Q: An aspartate sits on a helix of this target, with glutamates beside it and aromatic residues a turn or two away. The target is a putative Se/S carrier protein-like domain-containing protein from Bacillota, possibly just one domain of it, and the binder is a nanobody.

Target: MEQEYILSFSSFYKAAYAEDMLEESGIRSTMKKLPPELIRSCGTGLYLRSSDIEEVLRVLDNKQIVPLGVFRIKREGKNRKSYIRVR

Starting nanobody: QVQLVETGGGLVQPGGSLRLSCAASGFEVEFRPVGWARQVPGKGLEWVSYIDPDGDTNYQSSVKGRFTISRDNAKSTVYLQMNSLKPEDTAVYYCARPRYFFFSPRDLSEKFYWGQGTQVTVSS

Modelled complex:
Amino acid sequence: MEQEYILSFSSFYKAAYAEDMLEESGIRSTMKKLPPELIRSCGTGLYLRSSDIEEVLRVLDNKQIVPLGVFRIKREGKNRKSYIRVR
Amino acid sequence: QVQLVETGGGLVQPGGSLRLSCAASGFEVEFRPVGWARQVPGKGLEWVSYIDPDGDTNYQSSVKGRFTISRDNAKSTVYLQMNSLKPEDTAVYYCARPRYFFFSPRDLSEKFYWGQGTQVTVSS
């Protein structure tokens, strides 16, 4: 079952590098602005869908990339979202 | 899926103007270098212009001062305003984005995402 995730990073360049490494591994993700409630350092993150977020994180870890945070998107009705920190 | 779709080409007289548009989907235009290359008849493909994520604009010397690249992030669109057009500007113009963020937008031997192209013809 695919879930939606947001990965946050300590800098724009780390997010960009992560996006490239995921694409190289066949994993689609998109750089977008973070929701305001998730901003701790960099206001840009990676949005992706995955049925196995642990595999996504392992791909990044193999490239020495550790996200600042990993959040699952929970949809609570039309146009309403909440974010559950899973790492 | 990254997609780039060009519009705005046509026939124009020397000294005229055209505005090309590139509608982008599958990514946010403000987070990737996006630009234009052209295929001149009888010659190879050459880069024309690109805009960096921080908003810096870059131009090939032959078009500098005549062409202006810009983008509208809300519309996911990149524009090329072409003024003072010359017959040597006749080409198929392609919207292009490097496949990876750290590839050079000027090095067309790298992998890119390409649009379908739009013909620009400058003739009397």
């Amino acid at each position: 079952m695919e879930q939606e995730y947001i990965l946050s990073f300590s800098s724009f360049y780390k997010a960009a590098y992560a996006e490239d490494m995921l694409e190289e591994s066949g994993i689609r993700s998109t750089m977008k602005k973070l929701p305001p409630e998730l901003i701790r350092s960099c206001g840009t993150g990676l949005y992706l869908r995955s049925s196995d977020i642990e595999e996504v994180l392992r791909v990044l870890d193999n490239k020495q990339i550790v996200p600042l945070g990993v959040f699952r998107i929970k949809r609570e009705g039309k146009n309403r979202k909440s974010y559950i920190r899973v790492r | 899926q990254v997609q780039l779709v060009e519009t705005g080409g046509g026939l124009v007289q020397p000294g005229g103007s055209l505005r090309l548009s590139c509608a982008a989907s599958g990514f946010e235009v403000e987070f990737r270098p996006v630009g234009w290359a052209r295929q001149v008849p009888g010659k190879g493909l050459e880069w024309v212009s690109y805009i960096d994520p921080d908003g810096d604009t870059n131009y090939q010397s032959s078009v500098k001062g005549r062409f202006t690249i810009s983008r509208d992030n809300a519309k996911s669109t990149v524009y090329l305003q072409m003024n003072s057009l010359k017959p040597e500007d006749t080409a198929v113009y392609y919207c292009a984005r490097p496949r990876y963020f750290f590839f050079s937008p000027r090095d067309l031997s790298e992998k890119f995402y390409w649009g379908q192209g739009t013909q620009v013809t400058v003739s009397s």

How do they meet?

A: The structures and binding outcomes here are all computed, with no measured affinities behind them. Numbering runs sequentially along each chain, not by an antibody scheme. That aspartate is target Asp20, and binder Arg32 in CDR1 forms salt bridges with it and its neighbour Glu19. Binder Phe31 rests against target Phe12, Met31, Lys32 and Thr44, while CDR3 meets the helix through Arg99, Tyr100, Phe101, Phe102 and Tyr113. Each mutant is built on the template, meaning the best design so far.

Q: What does p.Phe27Asn + p.Arg32Phe do in the binder's CDR1?

A: Predicted affinity decreases sharply. In the template, Phe27 only grazes target Thr30, whereas Arg32 pairs with the acidic helix, and the mutant cannot be placed reliably. Losing that charge is a plausible cause, but the two mutations are not separated.

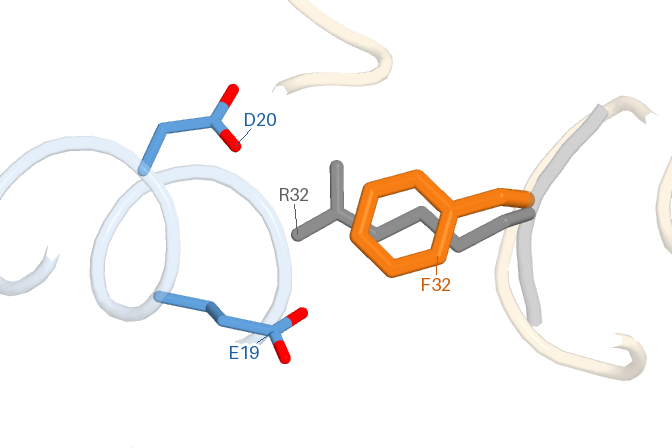
The p.Arg32Phe mutation is overlaid on the template pose, with the old side chain gray, the new one orange and target Glu19 and Asp20 blue. The close-ups each come from a single predicted structure, whose polar contacts are dashed; the discussion ignores those that don't recur across predictions.

Q: And p.Tyr100Ala, in CDR3?

A: Computed binding goes down a long way. The tyrosine lies against target Asp20 and Glu23, and with alanine no dependable complex emerges. A methyl group probably cannot cover the same surface.

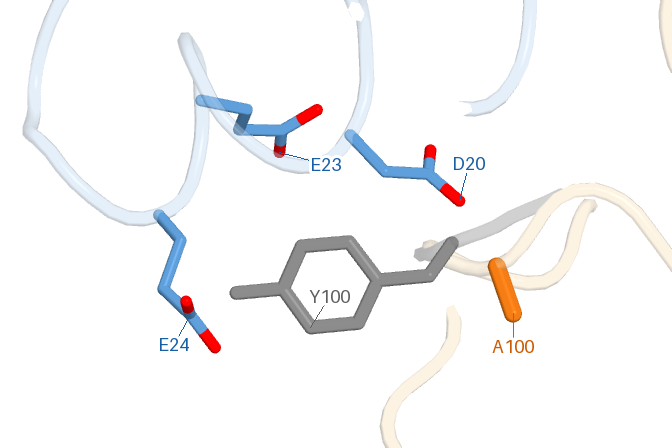
The p.Tyr100Ala mutation is overlaid on the template pose beside target Asp20, Glu23 and Glu24.

Q: What about p.Tyr100His?

A: This mutant is far inferior by the score, and its position on the target is uncertain. Histidine keeps a ring, but a smaller, more polar one, which may not reproduce the tyrosine's packing along the helix.

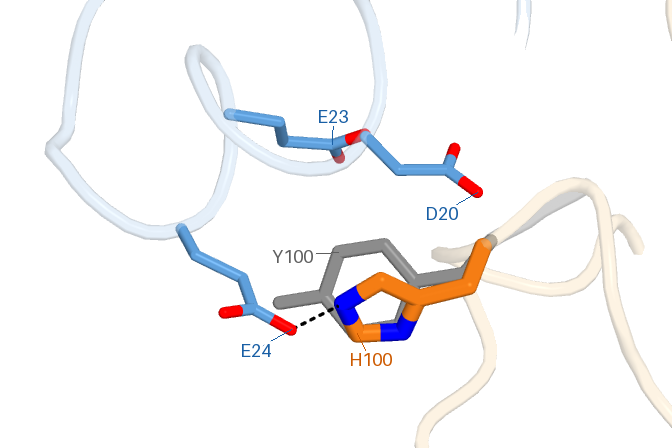
The p.Tyr100His mutation appears with target Asp20, Glu23 and Glu24.

Q: How does p.Arg99Asn fare, one position earlier?

A: Predicted binding is much weaker. Arg99 forms a salt bridge with target Glu23, and the mutant has no convincing binding arrangement. Short, neutral asparagine presumably lacks both the reach and the charge for that pairing.

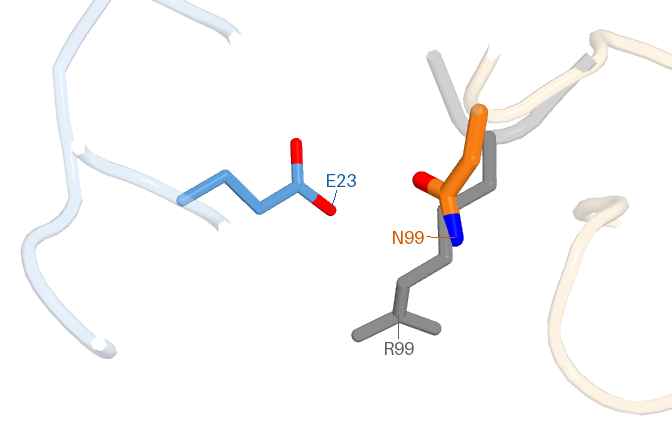
The p.Arg99Asn mutation is superimposed on the template pose next to target Glu23.

Q: What comes of p.Ser104Asp + p.Glu110Gly, further along CDR3?

A: Predicted affinity increases, and this mutant becomes the template. Neither position touches the target consistently before or after, but binder Phe102 gains packing against target Ala16. The loop may settle differently, though neither mutation can be credited alone.

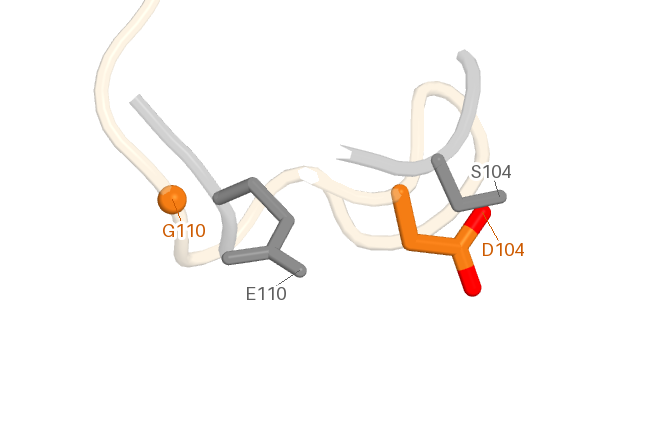
The p.Ser104Asp + p.Glu110Gly mutations are shown with no target residue close enough to draw.

Q: And p.Phe101Tyr + p.Phe102Lys?

A: The pair is predicted to impair binding. Position 101 keeps its packing against target Phe12 and Ala16 and its backbone hydrogen bond to Asp20. The template's Phe102 lies against target Tyr13, Ala16 and Tyr17 and also makes a backbone hydrogen bond to Asp20, whereas lysine merely brushes that aspartate. The lost hydrophobic packing looks responsible.

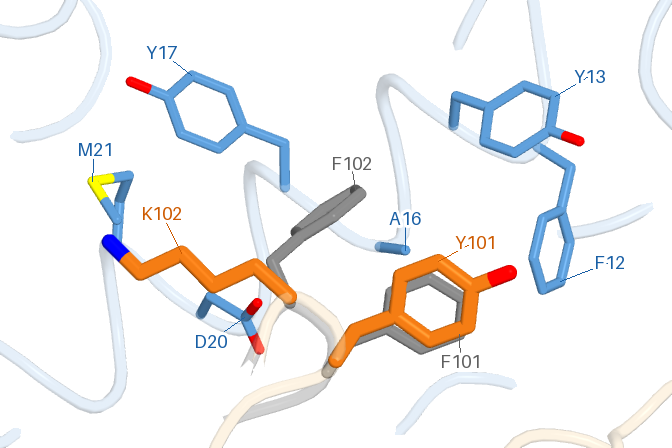
The p.Phe101Tyr + p.Phe102Lys mutations appear among target Phe12, Tyr13, Ala16, Tyr17, Asp20 and Met21.

Q: What does p.Phe101Tyr do alone?

A: Computed binding is essentially unchanged, and the template keeps phenylalanine. The contacts with target Phe12, Ala16 and Asp20 persist, so the hydroxyl seems tolerated. That points to lysine as the problem in the previous mutant.

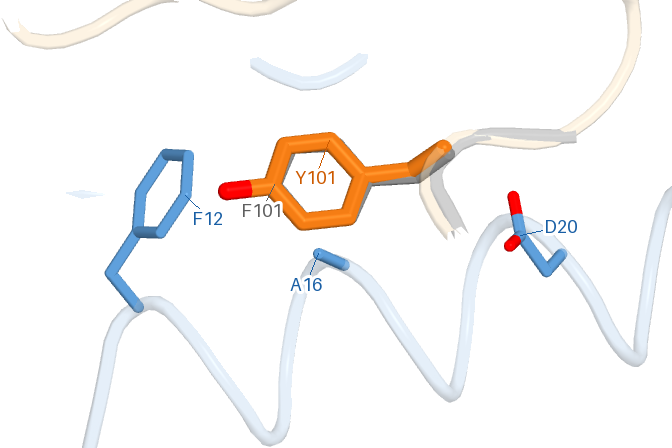
The p.Phe101Tyr mutation is shown with target Phe12, Ala16 and Asp20.

Q: How about p.Gly26Ala + p.Tyr100Gly?

A: Predicted affinity decreases greatly, and no trustworthy pose remains. Gly26 in CDR1 only skims target Thr30, while Tyr100 in this template covers target Asp20, Glu23 and Glu24. Removing the ring is the likelier cause, given the result with alanine at 100.

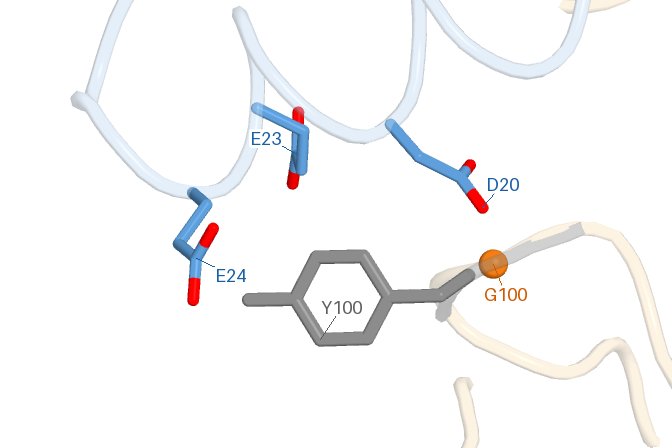
The p.Tyr100Gly mutation is laid over the template pose near target Asp20, Glu23 and Glu24.

Q: What happens with p.Arg32Thr?

A: Computed binding goes down steeply. Threonine cannot replace the salt bridges to target Glu19 and Asp20, and the nanobody's placement becomes doubtful. This single mutation isolates Arg32, suggesting that its long, positive side chain helps anchor CDR1.

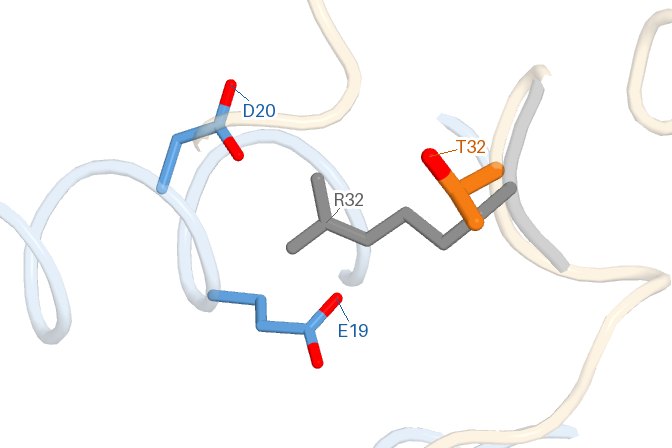
The p.Arg32Thr mutation is overlaid on the template pose beside target Glu19 and Asp20.

Q: And p.Arg32His + p.Phe101Tyr?

A: Predicted binding is far weaker, with no reliable complex to inspect. Since tyrosine at 101 is neutral alone, suspicion falls on histidine, which is shorter than arginine and mostly uncharged, and so a poor partner for the target's carboxylates.

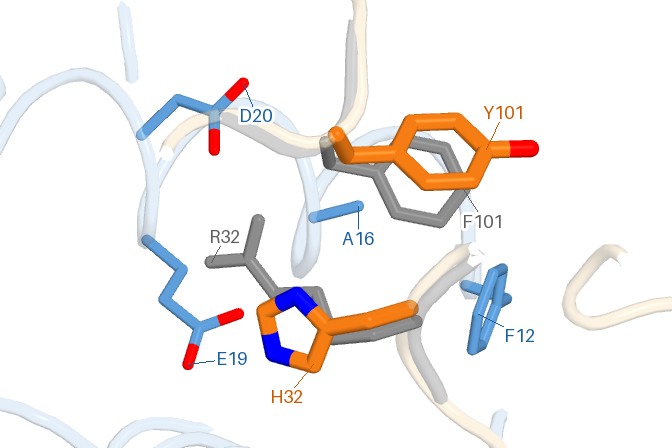
The p.Arg32His + p.Phe101Tyr mutations are superimposed on the template pose with target Phe12, Ala16, Glu19 and Asp20.

Q: What about p.Arg32Trp + p.Phe102His?

A: By the score it is greatly inferior, and its docking is unresolved. Tryptophan offers target Glu19 and Asp20 bulk without charge, while histidine puts a polar ring where Phe102 meets a hydrophobic patch. Either or both could be responsible.

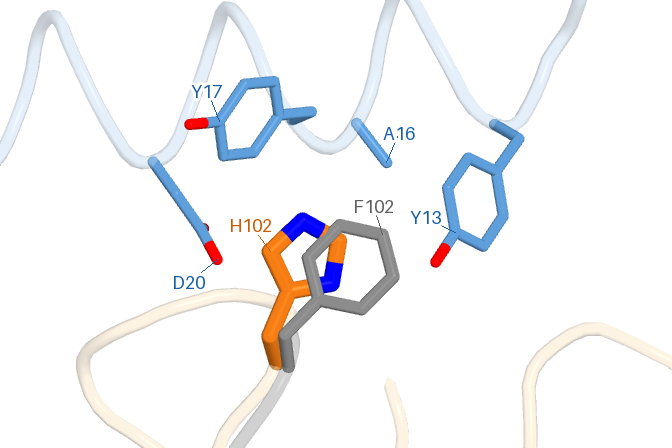
The p.Phe102His mutation is laid over the template pose by target Tyr13, Ala16, Tyr17 and Asp20.

Q: How does p.Phe102Asp compare with the template?

A: It is predicted to impair binding severely. The packing and backbone hydrogen bond of Phe102 give way to a glancing contact with target Tyr13. Binder Tyr100 also gains a hydrogen bond to target Glu24 but stops packing against Glu23. Aspartate probably covers the patch poorly and may be repelled by target Asp20.

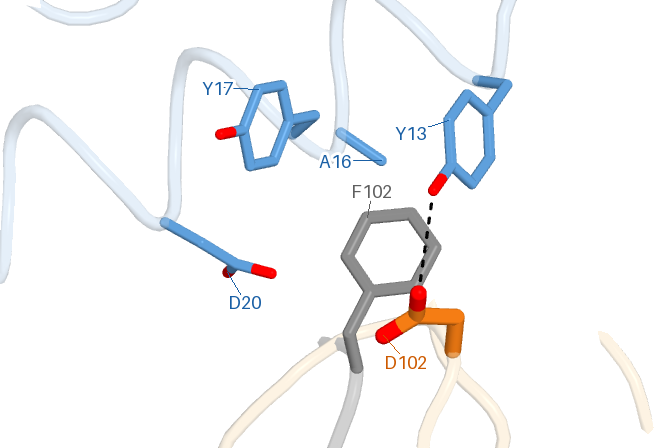
The p.Phe102Asp mutation appears with target Tyr13, Ala16, Tyr17 and Asp20.

Q: And next door, p.Phe103Ala?

A: Computed binding goes up, so the alanine joins the template. Neither side chain makes lasting contact with the target, so the contacts do not explain the gain.

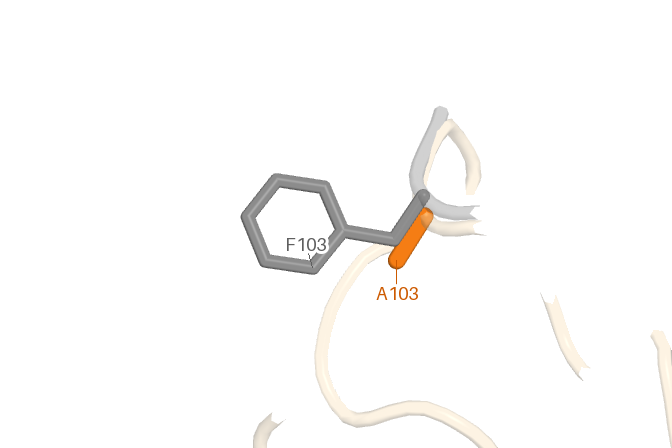
The p.Phe103Ala mutation is shown with no target residue near enough to include.

Q: What does p.Glu28Ser + p.Phe102Asn do?

A: Predicted affinity decreases by a wide margin, leaving the binding geometry uncertain. Glu28 in CDR1 has only marginal contact with target Met31 and Lys32. Losing the Phe102 ring from target Tyr13, Ala16 and Tyr17 seems the larger cost, although the serine may contribute.

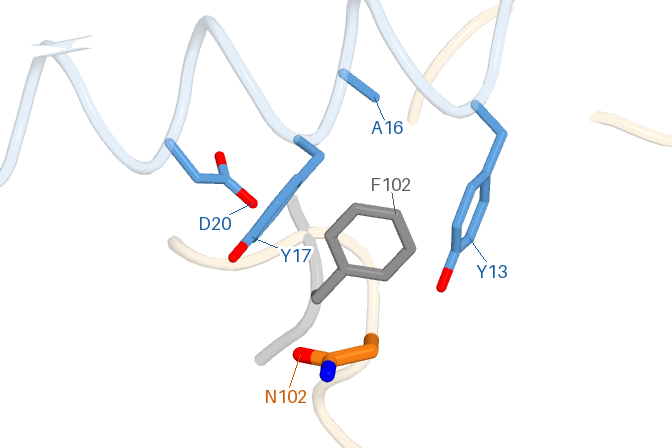
The p.Phe102Asn mutation is drawn beside target Tyr13, Ala16, Tyr17 and Asp20.

Q: How about p.Phe102Tyr + p.Tyr113Arg, both in CDR3?

A: Predicted binding is much weaker. Tyrosine at 102 retains the contacts with target Ala16, Tyr17 and Asp20 but loses Tyr13. At 113, a hydrogen bond to target Glu23 becomes a salt bridge. The new hydroxyl may fit badly, or the arginine may crowd binder Arg99 at the same glutamate, but such modest contact changes do not clearly explain so large a drop.

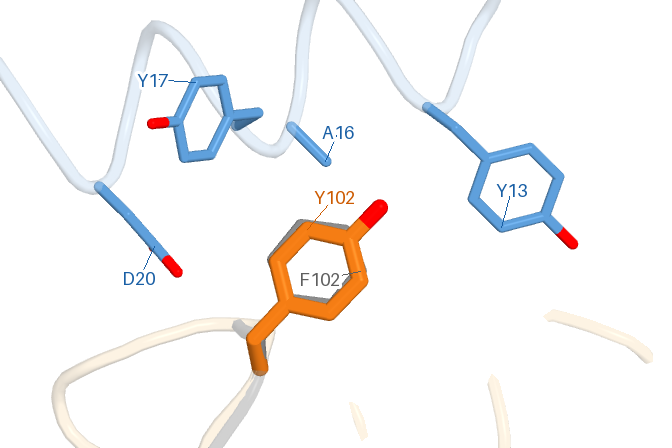
The p.Phe102Tyr mutation is shown with target Tyr13, Ala16, Tyr17 and Asp20.

Q: And p.Tyr100Phe + p.Tyr113His?

A: This mutant is superior by the score and becomes the template. Phe100 covers target Asp20, Glu23 and Glu24 as tyrosine does, suggesting that the ring matters and the hydroxyl is dispensable. His113 loses the hydrogen bond to target Glu23, and binder Arg32 loses its salt bridge to target Asp20. Those losses do not account for the gain, and neither mutation is tested alone.

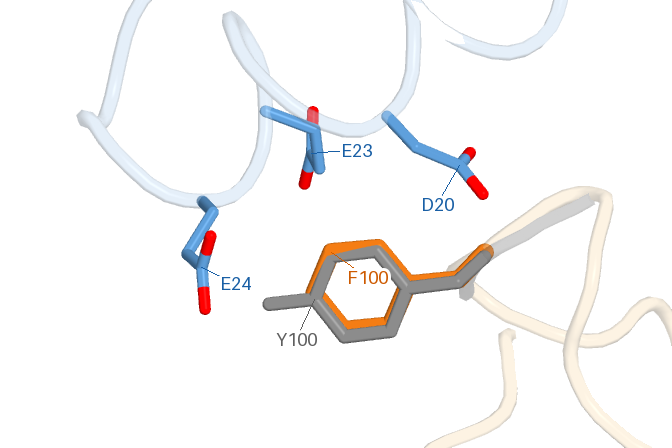
The p.Tyr100Phe mutation appears against target Asp20, Glu23 and Glu24.

Q: Which design is best overall?

A: It is this template, carrying p.Tyr100Phe + p.Phe103Ala + p.Ser104Asp + p.Glu110Gly + p.Tyr113His. Its predicted binding is far stronger than the starting nanobody's, and its interface is modelled with confidence.

Final nanobody: QVQLVETGGGLVQPGGSLRLSCAASGFEVEFRPVGWARQVPGKGLEWVSYIDPDGDTNYQSSVKGRFTISRDNAKSTVYLQMNSLKPEDTAVYYCARPRFFFADPRDLSGKFHWGQGTQVTVSS

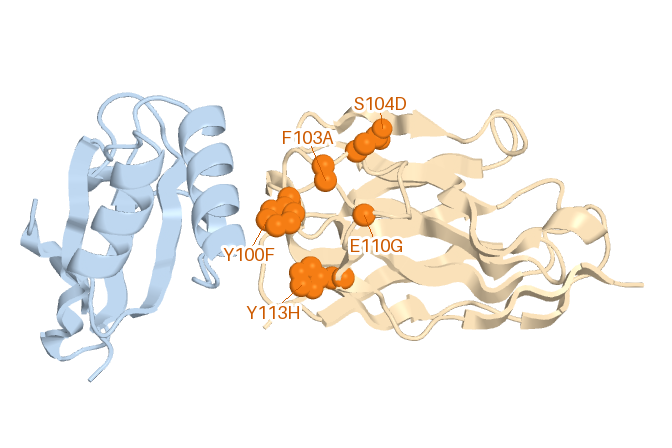
The whole final complex shows the target in pale blue and the binder in pale orange, with side chains that differ from the start as orange spheres.

Q: What does this target want from a binder?

A: The predictions favor arginines at binder positions 32 and 99, paired with target Glu19 and Glu23 respectively, and a run of aromatic rings around target Asp20. Position 100 suits phenylalanine or tyrosine along the acidic stretch, and 101 accepts either against target Phe12 and Ala16. Position 102 does best as phenylalanine on target Tyr13, Ala16 and Tyr17, and both 101 and 102 make backbone hydrogen bonds to target Asp20. Binder Phe31 also packs broadly against the target's strands, though no mutant tests it.

The predictions argue against uncharged replacements for either arginine, alanine, glycine or histidine at 100, and polar or charged side chains at 102. Away from direct contact, they favor alanine at 103 and the pairing of Asp104 with Gly110, and they do not require a hydrogen bond from position 113.